Substitutions in a nanobody modelled against an Acidocella single-stranded DNA-binding protein

The target is a single-stranded DNA-binding protein from Acidocella, or possibly one domain of it. The site comprises a strand near the C-terminus, neighbouring strands and loops, and an adjacent helix.

Target sequence: MADINQVELMGRLGSDAEIRTTQSGRDVASFSIATDTGWYDKDKGEWRKNLHWHKIVTFQPGLIGVLRDKGKKGVRVIVNGELSYRAWRKDGETTDRSEAEIIVGNDGGINFIDRDRAEPA

Starting nanobody (VHH, 116 residues): QVQLVESGGGLVQPRGSLRLSCAASGFDFVLVRRSWYRQAPGKEREMVSTISYNGDRKNYSDSVKGRFTISRDNAKNTVYLHMNSLKPEDTAVYYCNAGGLRLGPWGQGTQVTVSS

This is the structural model for those sequences.
């Protein structure tokens, strides 16, 4: 059995996707999505938020093309990718710091969910 | 509401052929790896075939390699499984996937039965 690295998230874009061209001419798209897995707190009679932001990155040309047109703030998406960490270390320390990214490669993807059918024209 | 619906199953004789379809609705675009898997009674669900979001990479389990072909039509948000040279051991309920997320209270699968 091969190793498994799979992340699946459903959430909304916090801002329009950013697309950059590297010096080699390769495009890359990035965006953040918010997930809120909150719940109703019966003890307090209120909804409690459980909000997290996730950085999504892709070099896939077919996804970048769609993101350029449809990757707008508020769009709801399902992201399938791999968890990756960028590690860095402060001088003089033995403890790494890390930042998580979700890399959407060929074996993953992005599903774009339809807007409400009652949406005004 | 998002929905995946499998279709195209049925009863077929050995060496016969079937074309399964899996349509996705409730999405503007389904640009994710799509998969077919199957489950026979009393057995664990097994992967049959996968296809990348743009169709450039396709994988098949050893048991179906050379007999089944996966394809997709992204304009219709639909993935297909063309099954040829069917054998009794291909008998199972066939399910599709769009990135692993369970899409609603549906996804009953489509029954394929191969008998002589």
């Amino acid at each position: 059995m091969a190793d498994i690295n799979q992340v699946e998230l459903m959430g909304r874009l916090g801002s329009d996707a950013e697309i950059r061209t590297t010096q080699s001419g390769r495009d890359v798209a990035s965006f953040s999505i918010a997930t809120d897995t909150g719940w109703y707190d019966k003890d307090k009679g209120e909804w409690r938020k459980n909000l997290h932001w996730h950085k999504i990155v892709t070099f896939q040309p077919g996804l970048i093309g769609v993101l350029r047109d449809k990757g707008k703030k508020g769009v709801r998406v399902i992201v399938n990718g791999e968890l990756s960490y960028r590690a860095w270390r402060k001088d003089g320390e033995t403890t790494d710091r890390s930042e998580a990214e979700i890399i959407v490669g060929n074996d993953g993807g992005i599903n774009f969910i339809d807007r409400d059918r009652a949406e005004p024209a | 509401q998002v929905q995946l619906v499998e279709s195209g199953g049925g009863l077929v004789q050995p060496r016969g052929s079937l074309r399964l379809s899996c349509a996705a609705s409730g999405f503007d675009f389904v640009l994710v790896r799509r998969s077919w898997y199957r489950q026979a009674p009393g057995k664990e669900r097994e992967m049959v075939s996968t296809i990348s979001y743009n169709g450039d990479r396709k994988n098949y389990s050893d048991s179906v390699k050379g007999r089944f072909t996966i394809s997709r039509d992204n304009a219709k948000n639909t993935v297909y499984l063309h099954m040829n040279s069917l054998k009794p051991e291909d008998t199972a309920v066939y399910y599709c996937n769009a990135g692993g997320l369970r899409l609603g209270p549906w996804g009953q699968g489509t029954q394929v039965t191969v008998s002589s």

All structures and binding effects described here are computed predictions; none has been measured. Residues are numbered sequentially along each chain, not by an antibody scheme.

In the starting model, the binder's CDR1 runs along target residues G108 to D114, forming backbone hydrogen bonds. CDR2 lies by target Q60 and N106, and CDR3 by target E8. Each round applies a pair of substitutions to the current lead, the best binder so far, and they are kept only if the variant replaces it.

Round 1 combines F27L and Y53D. Binder F27, in CDR1, rests against target I78, N111 and I113, while Y53, in CDR2, hydrogen-bonds to target Q60 and G62 and contacts L63 and N106. Predicted affinity is far lower, and no reliable complex emerges. Lost aromatic surface is a plausible cause, perhaps compounded by placing a charge beside target L63.

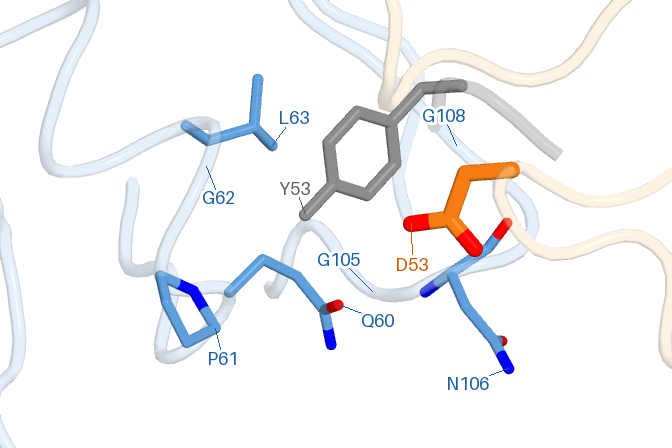
Y53D is shown with the old side chain in gray, the new one in orange and target residues, including Q60, G62, L63 and N106, in blue. Only one of the repeated predictions is pictured each time, with dashes for its possible hydrogen bonds; the text follows the consensus of the predictions, so the two can differ.

Round 2 tests D28N and G100K. Binder D28, in CDR1, pairs with the backbone of target F112 and sits near the like-charged D114; G100, in CDR3, grazes target E8 and N80. The modelled interface deteriorates sharply, leaving the binder's placement uncertain. Any relief of charge repulsion appears outweighed, though either substitution could be responsible.

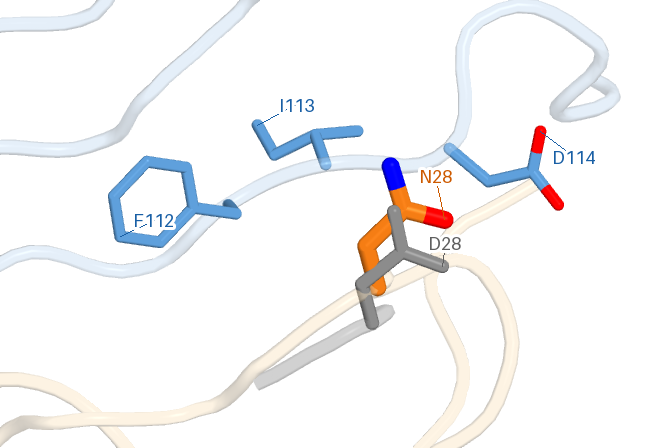
D28N is shown beside target F112, I113 and D114.

Round 3 introduces V32T and Y53W. Binder V32, in CDR1, contacts target N80, G109 and N111, and Y53 lies between target Q60, the helix and N106. Predicted affinity is essentially unchanged, and the starting design remains the current lead. T32 retains contact with target G109 and N111, W53 keeps a hydrogen bond to target Q60, and binder S52 and N54 gain bonds to target N106. These positions seem to tolerate a small polar residue and a larger aromatic, respectively.

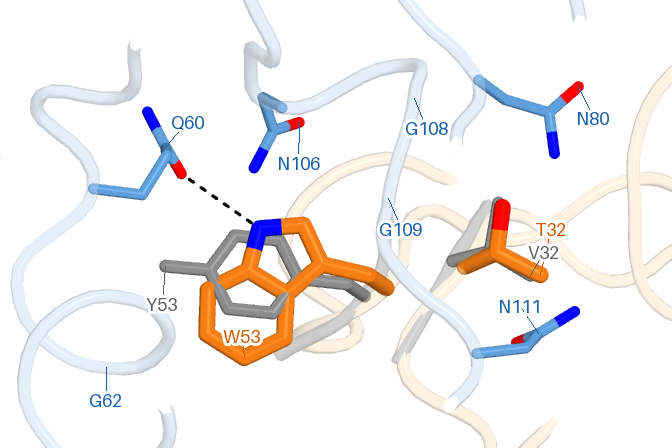
Y53W and V32T are shown with target Q60, G62, N80, N106, G109 and N111.

Round 4 pairs F29Y with G100F. Binder F29, in CDR1, lies against target V66, K70 and F112, whereas G100 only skims target E8 and N80. The variant is predicted to bind more tightly and becomes the current lead. Y29 preserves the earlier contacts, including the backbone bond to target F112. F100 spreads over target Q6, V7, N80, G81 and G108, and its backbone bonds to E8 and N80, although binder R33 loses its backbone bond to target G108. The new ring plausibly fills space that glycine leaves empty, but its contribution cannot be separated from that of Y29.

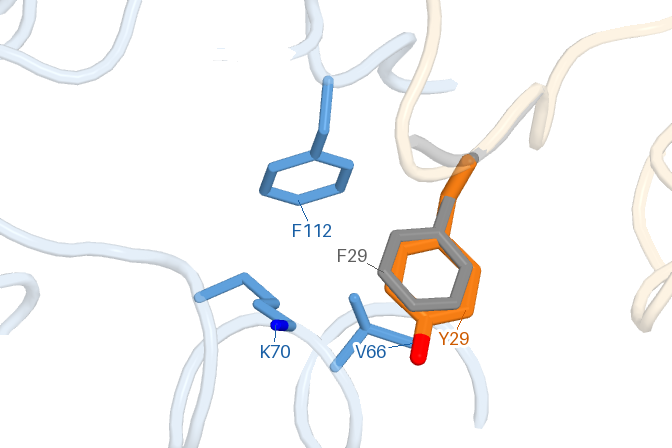
F29Y is shown with target V66, K70 and F112.

Round 5 makes L101G and L103N in CDR3. Binder L101 leans on target E8, and L103 has no persistent target contact. Predicted affinity is lower. G101 loses steady contact with the target, and N103 only brushes target E8, suggesting that the lost leucine packing goes uncompensated.

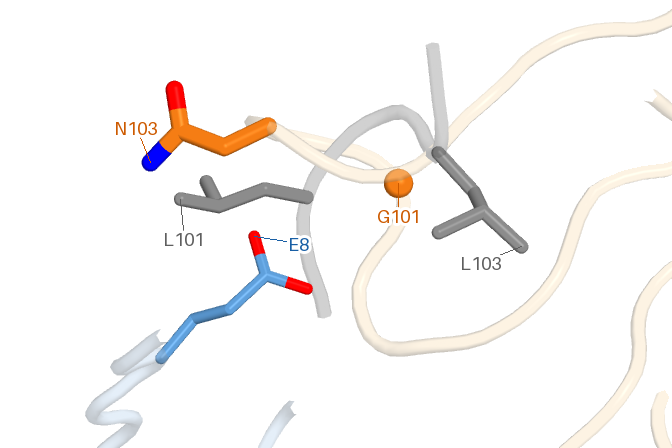
L103N and L101G are shown near target E8, with the old binder superimposed on the new pose.

Round 6 combines S52G with L103N. Binder S52, in CDR2, lightly touches target N106, while L103 has no regular target partner. The modelled interface deteriorates greatly, with no dependable binding arrangement. Such sparse contacts do not explain the loss; altered loop conformation is one possibility.

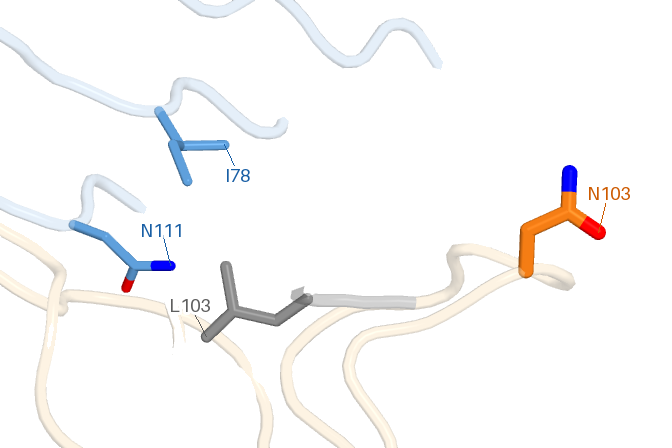
L103N is shown near target I78 and N111, with the variant superimposed on the earlier design's pose.

Round 7 tests F27I and the reversion Y29F. Binder F27 covers target I78, N111 and I113, and Y29 meets target V66, K70 and F112. This variant is predicted to bind far more weakly and cannot be placed reliably. Because F29 makes those same contacts in the starting design, suspicion falls on the branched isoleucine as a poor substitute for a flat ring, although the reversion may contribute.

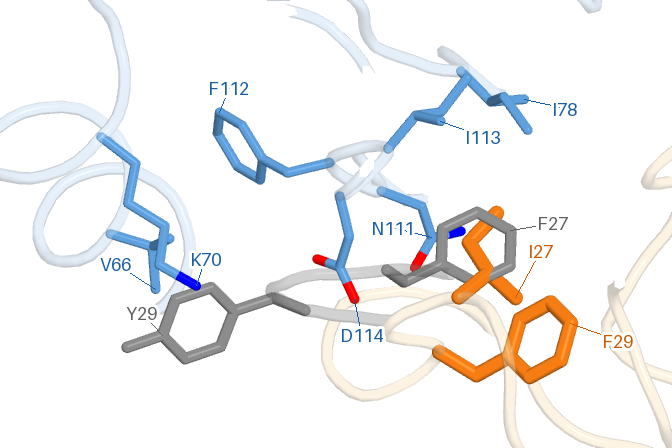
F27I and Y29F are shown with target V66, K70, I78, N111, F112 and I113.

Round 8 introduces G26V and G99L. Binder G26, in CDR1, forms a backbone hydrogen bond with target D114; G99, in CDR3, grazes target E8 and N80. Predicted affinity is much lower, and the complex is poorly defined. Added side chains may crowd these positions or disfavor backbone conformations that glycine allows.

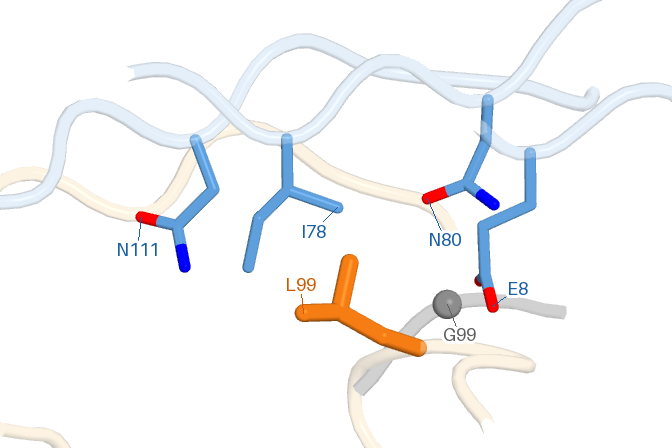
G99L is shown with target E8, I78, N80 and N111.

Round 9 places V30S and V32D in CDR1. Binder V30 has marginal contact with target N111, and V32 rests on target G109, I110 and N111. The modelled interface deteriorates. Both new residues hydrogen-bond to target N111, and D32 also bonds to target N80 and G109, but binder L31 loses its backbone bond to target N111. The added bonds may not repay the cost of partly burying a carboxylate.

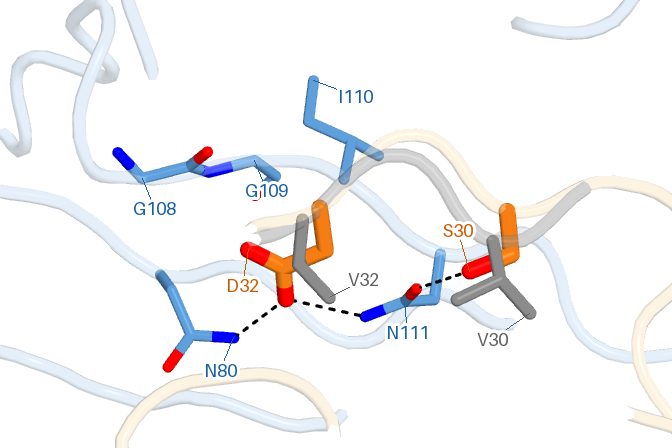
V32D and V30S are shown with target N80, G109, I110 and N111.

Round 10 tests R33T and L103F. Binder R33, in CDR1, skims target Q6, D107 and G108, while L103 makes no lasting target contact. Predicted affinity is about the same, so neither substitution is kept. T33 bonds to the backbone of target D107 and G108, and F103 reaches target I78, but binder R57 stops packing against target N106. Gains and losses may roughly cancel.

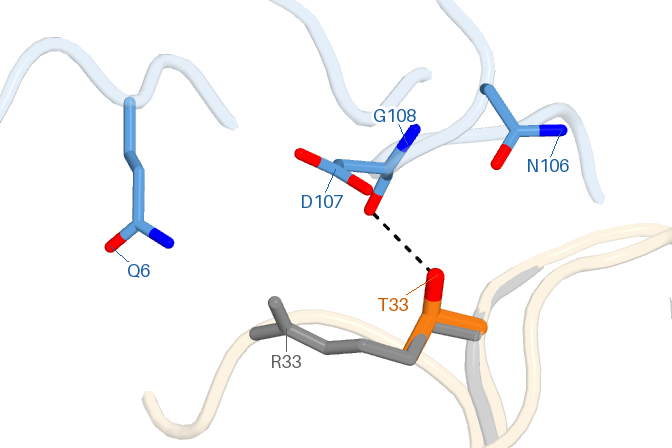
R33T is shown with target Q6, N106, D107 and G108.

Round 11 combines F27L and F100N. Binder F27 sits on target I78, N111 and I113, and F100 covers the patch around target Q6, V7 and N80. Far weaker binding is predicted, with no well-defined complex. Each substitution removes a broadly contacting ring, and the smaller replacements probably cannot cover the same surface.

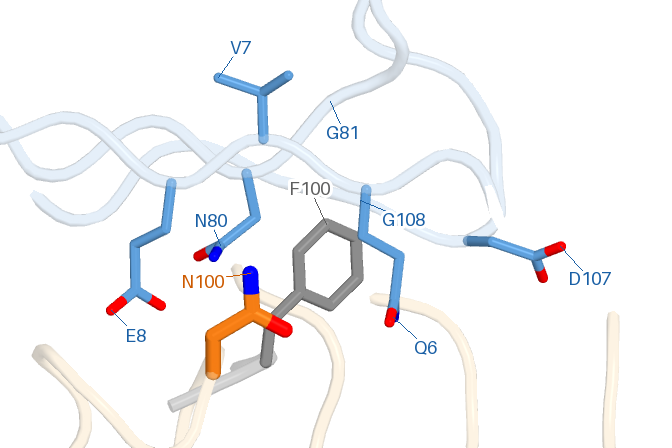
F100N is shown with target Q6, V7, E8, N80, G81 and G108.

Round 12 pairs Y29F with L31V in CDR1. Binder Y29 contacts target V66, K70 and F112; L31 touches target L63 and V66 and bonds through its backbone to I110 and N111. The modelled interface deteriorates severely, and the binder's position is unresolved. Valine may be too short to reach the target helix, though loss of the tyrosine hydroxyl could also matter.

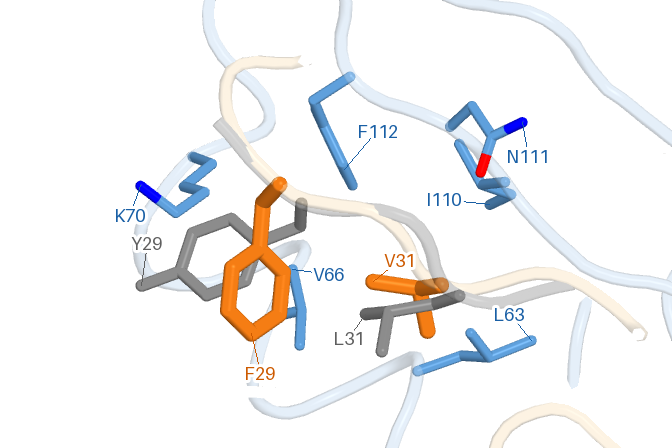
L31V and Y29F are shown with target L63, V66, K70, I110 and F112.

Round 13 makes G26D and R57Q. Binder G26 pairs with the backbone of target D114, while R57, in CDR2, hydrogen-bonds to target N106 and forms a salt bridge with D107. Predicted affinity is far lower, and no trustworthy arrangement is found. Aspartate may strain the backbone or repel target D114, and glutamine cannot preserve the salt bridge.

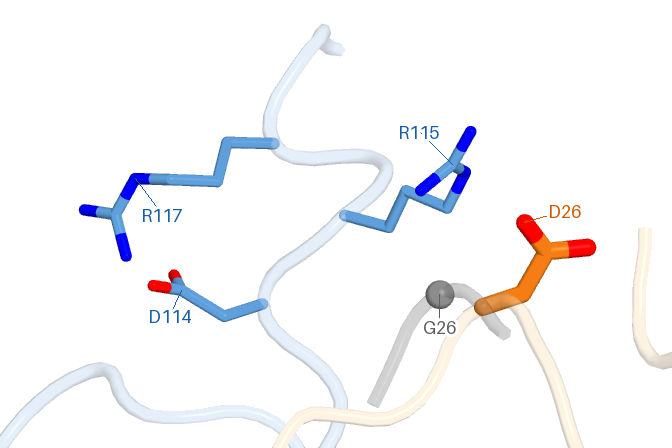
G26D is shown with target D114, R115 and R117.

Round 14 introduces G26R and G99L, replacing the binder glycine bonded to target D114 and the one just touching target E8 and N80. The variant is predicted to bind much more weakly and has no settled placement. Hydrophobic, acidic and basic residues at binder position 26 have now all accompanied large losses. This suggests a need for glycine itself, although a second substitution is present each time.

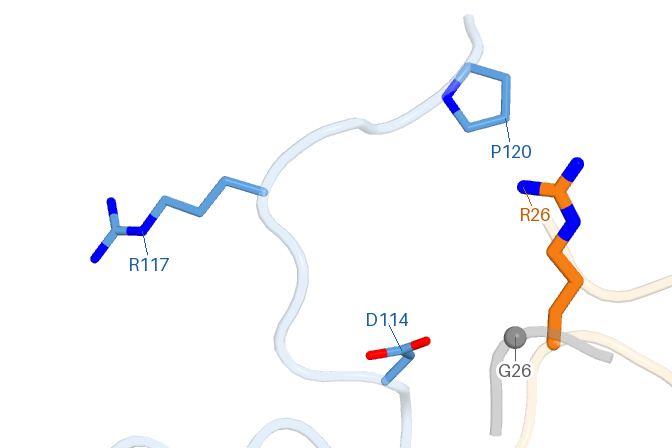
G26R is shown with target D114, R117 and P120.

Round 15 tests D28T and R33Y. Binder D28 bonds to the backbone of target F112 and contacts D114; R33 brushes target Q6, D107 and G108. The modelled interface deteriorates sharply, and new contacts cannot be assigned. Threonine may disturb the local CDR1 geometry, or the rigid tyrosine ring may fit poorly at position 33.

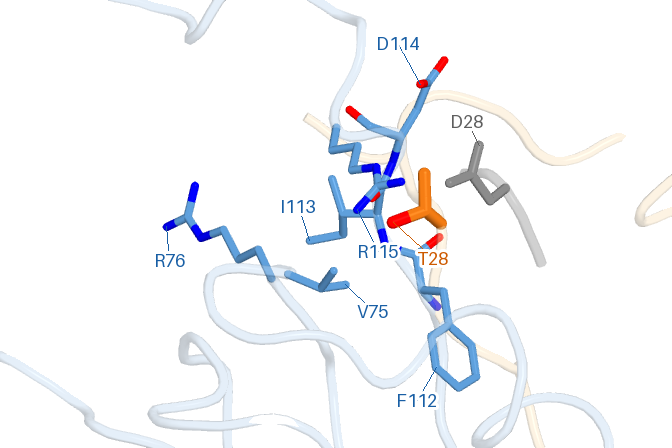
D28T is shown near target R76, F112, I113 and D114, with the variant superimposed on the earlier design's pose.

Round 16 combines L31K and N54W. Binder L31 nestles against target L63 and V66, and N54, in CDR2, grazes target N106. Predicted affinity is much lower, with no convincing complex. A charged lysine is probably ill-suited to this hydrophobic patch, and tryptophan may add crowding.

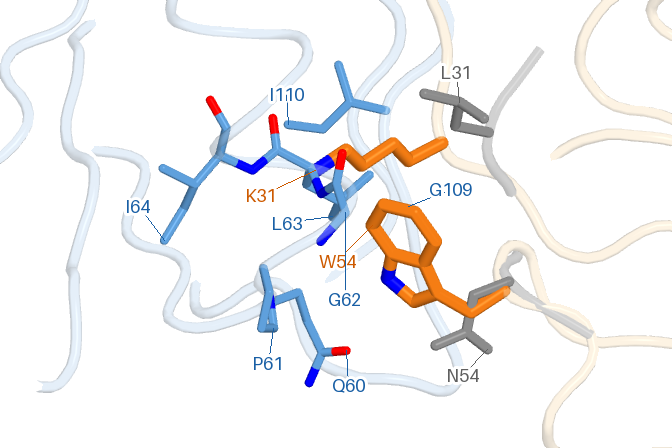
L31K and N54W are shown near target Q60, G62, L63 and I110, with the variant superimposed on the earlier design's pose.

Round 17 pairs G26N with Y29Q. Binder G26 bonds to the backbone of target D114, and Y29 lies across target V66, K70 and F112. Binding is predicted to be far weaker, and the binder's orientation is uncertain. Glutamine probably cannot reproduce the ring's packing, while asparagine may be another poor replacement for glycine.

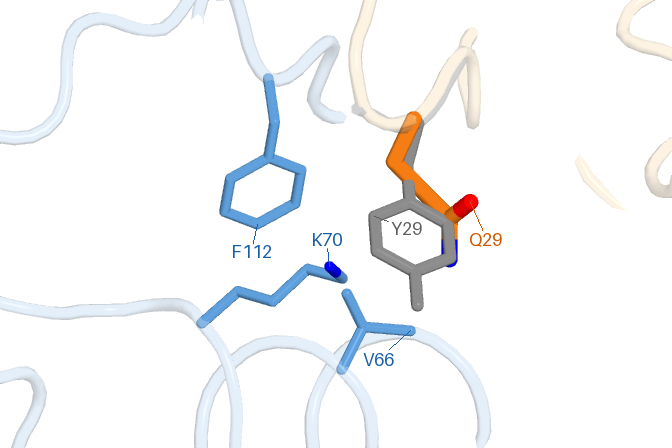
Y29Q is shown with target V66, K70 and F112.

Round 18 introduces V32S and S52N. Binder V32 contacts target G109, I110 and N111, and S52 only just reaches target N106. Predicted affinity is higher, and the variant becomes the current lead. S32 stays against target G109 and hydrogen-bonds to N111, while N52 bonds to target N106. Binder framework residue V2 also meets target I113, although binder F100 loses its backbone bond to target N80. Neutral polar groups plausibly suit these asparagines without the cost of burying a charge, but neither substitution can be credited alone.

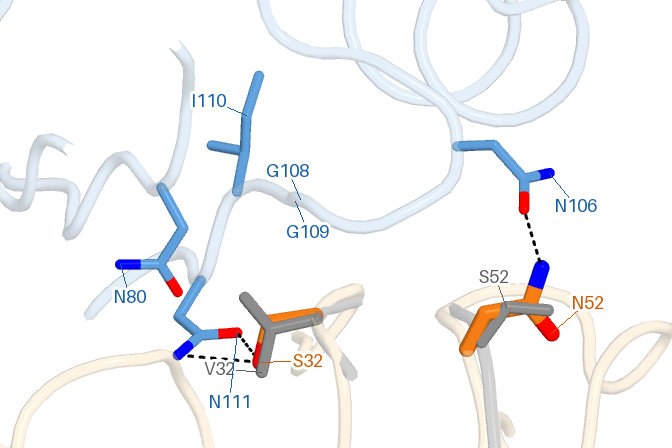
V32S and S52N are shown with target N80, N106, G109 and N111.

Round 19 tests D28N and G99P. Binder D28 now forms a salt bridge with target K70 alongside its backbone bond to F112; G99 lightly touches target E8 and N80. The modelled interface deteriorates greatly. N28 keeps the backbone bond but loses the salt bridge. P99 presses against target N80, while binder F100 loses its packing on target Q6 and its bond to E8, and binder V2 no longer packs against target I113. Loss of the charge and distortion of CDR3 by proline may both contribute.

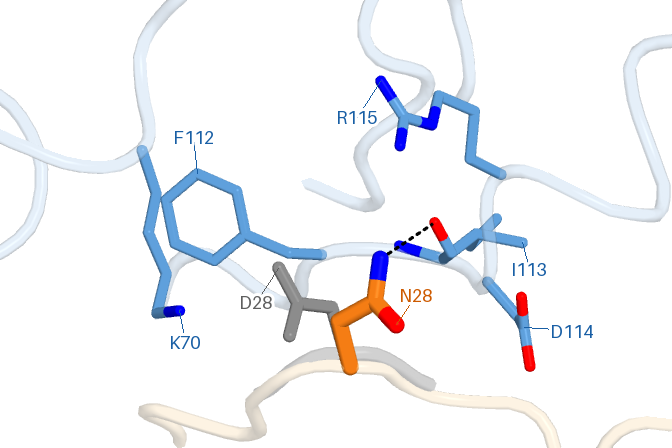
D28N is shown with target K70, F112, I113 and D114.

The best design overall is the round 18 variant, which carries F29Y, V32S, S52N and G100F. Its predicted affinity is far higher than that of the starting design, and its interface is modelled with confidence.

Final sequence: QVQLVESGGGLVQPRGSLRLSCAASGFDYVLSRRSWYRQAPGKEREMVSTINYNGDRKNYSDSVKGRFTISRDNAKNTVYLHMNSLKPEDTAVYYCNAGFLRLGPWGQGTQVTVSS

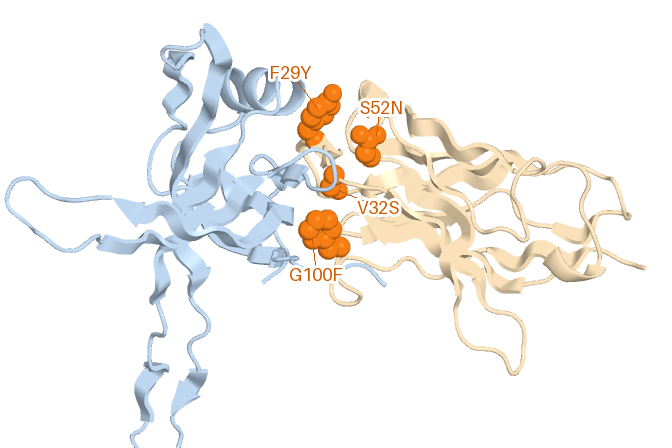
The final complex is shown with the target in pale blue, the binder in pale orange and side chains that differ from the start as orange spheres.

Against this target, the predictions favor a CDR1 backbone paired with target I110, F112 and D114 and supported by hydrophobic side chains. Binder F27 covers target I78 and I113, binder Y29 meets target V66, K70 and F112, and binder L31 reaches target L63 and V66. In the other loops, the favored design has phenylalanine at binder position 100, over target Q6, N80 and G81, leucine at 101 against target E8, and an aromatic at 53 that can hydrogen-bond to target Q60.

Around this core, the predictions favor neutral hydrogen-bonding residues at binder positions 32 and 52, facing target N111 and N106, along with binder D28 near target K70 and binder R57 near target N106. They disfavor replacing binder G26 or G99, removing the aromatic rings, shortening L31, or placing charge at positions 31, 32, 53 or 100. Because every substitution comes with a partner, these preferences remain inferences, and extra contacts alone do not ensure higher predicted affinity.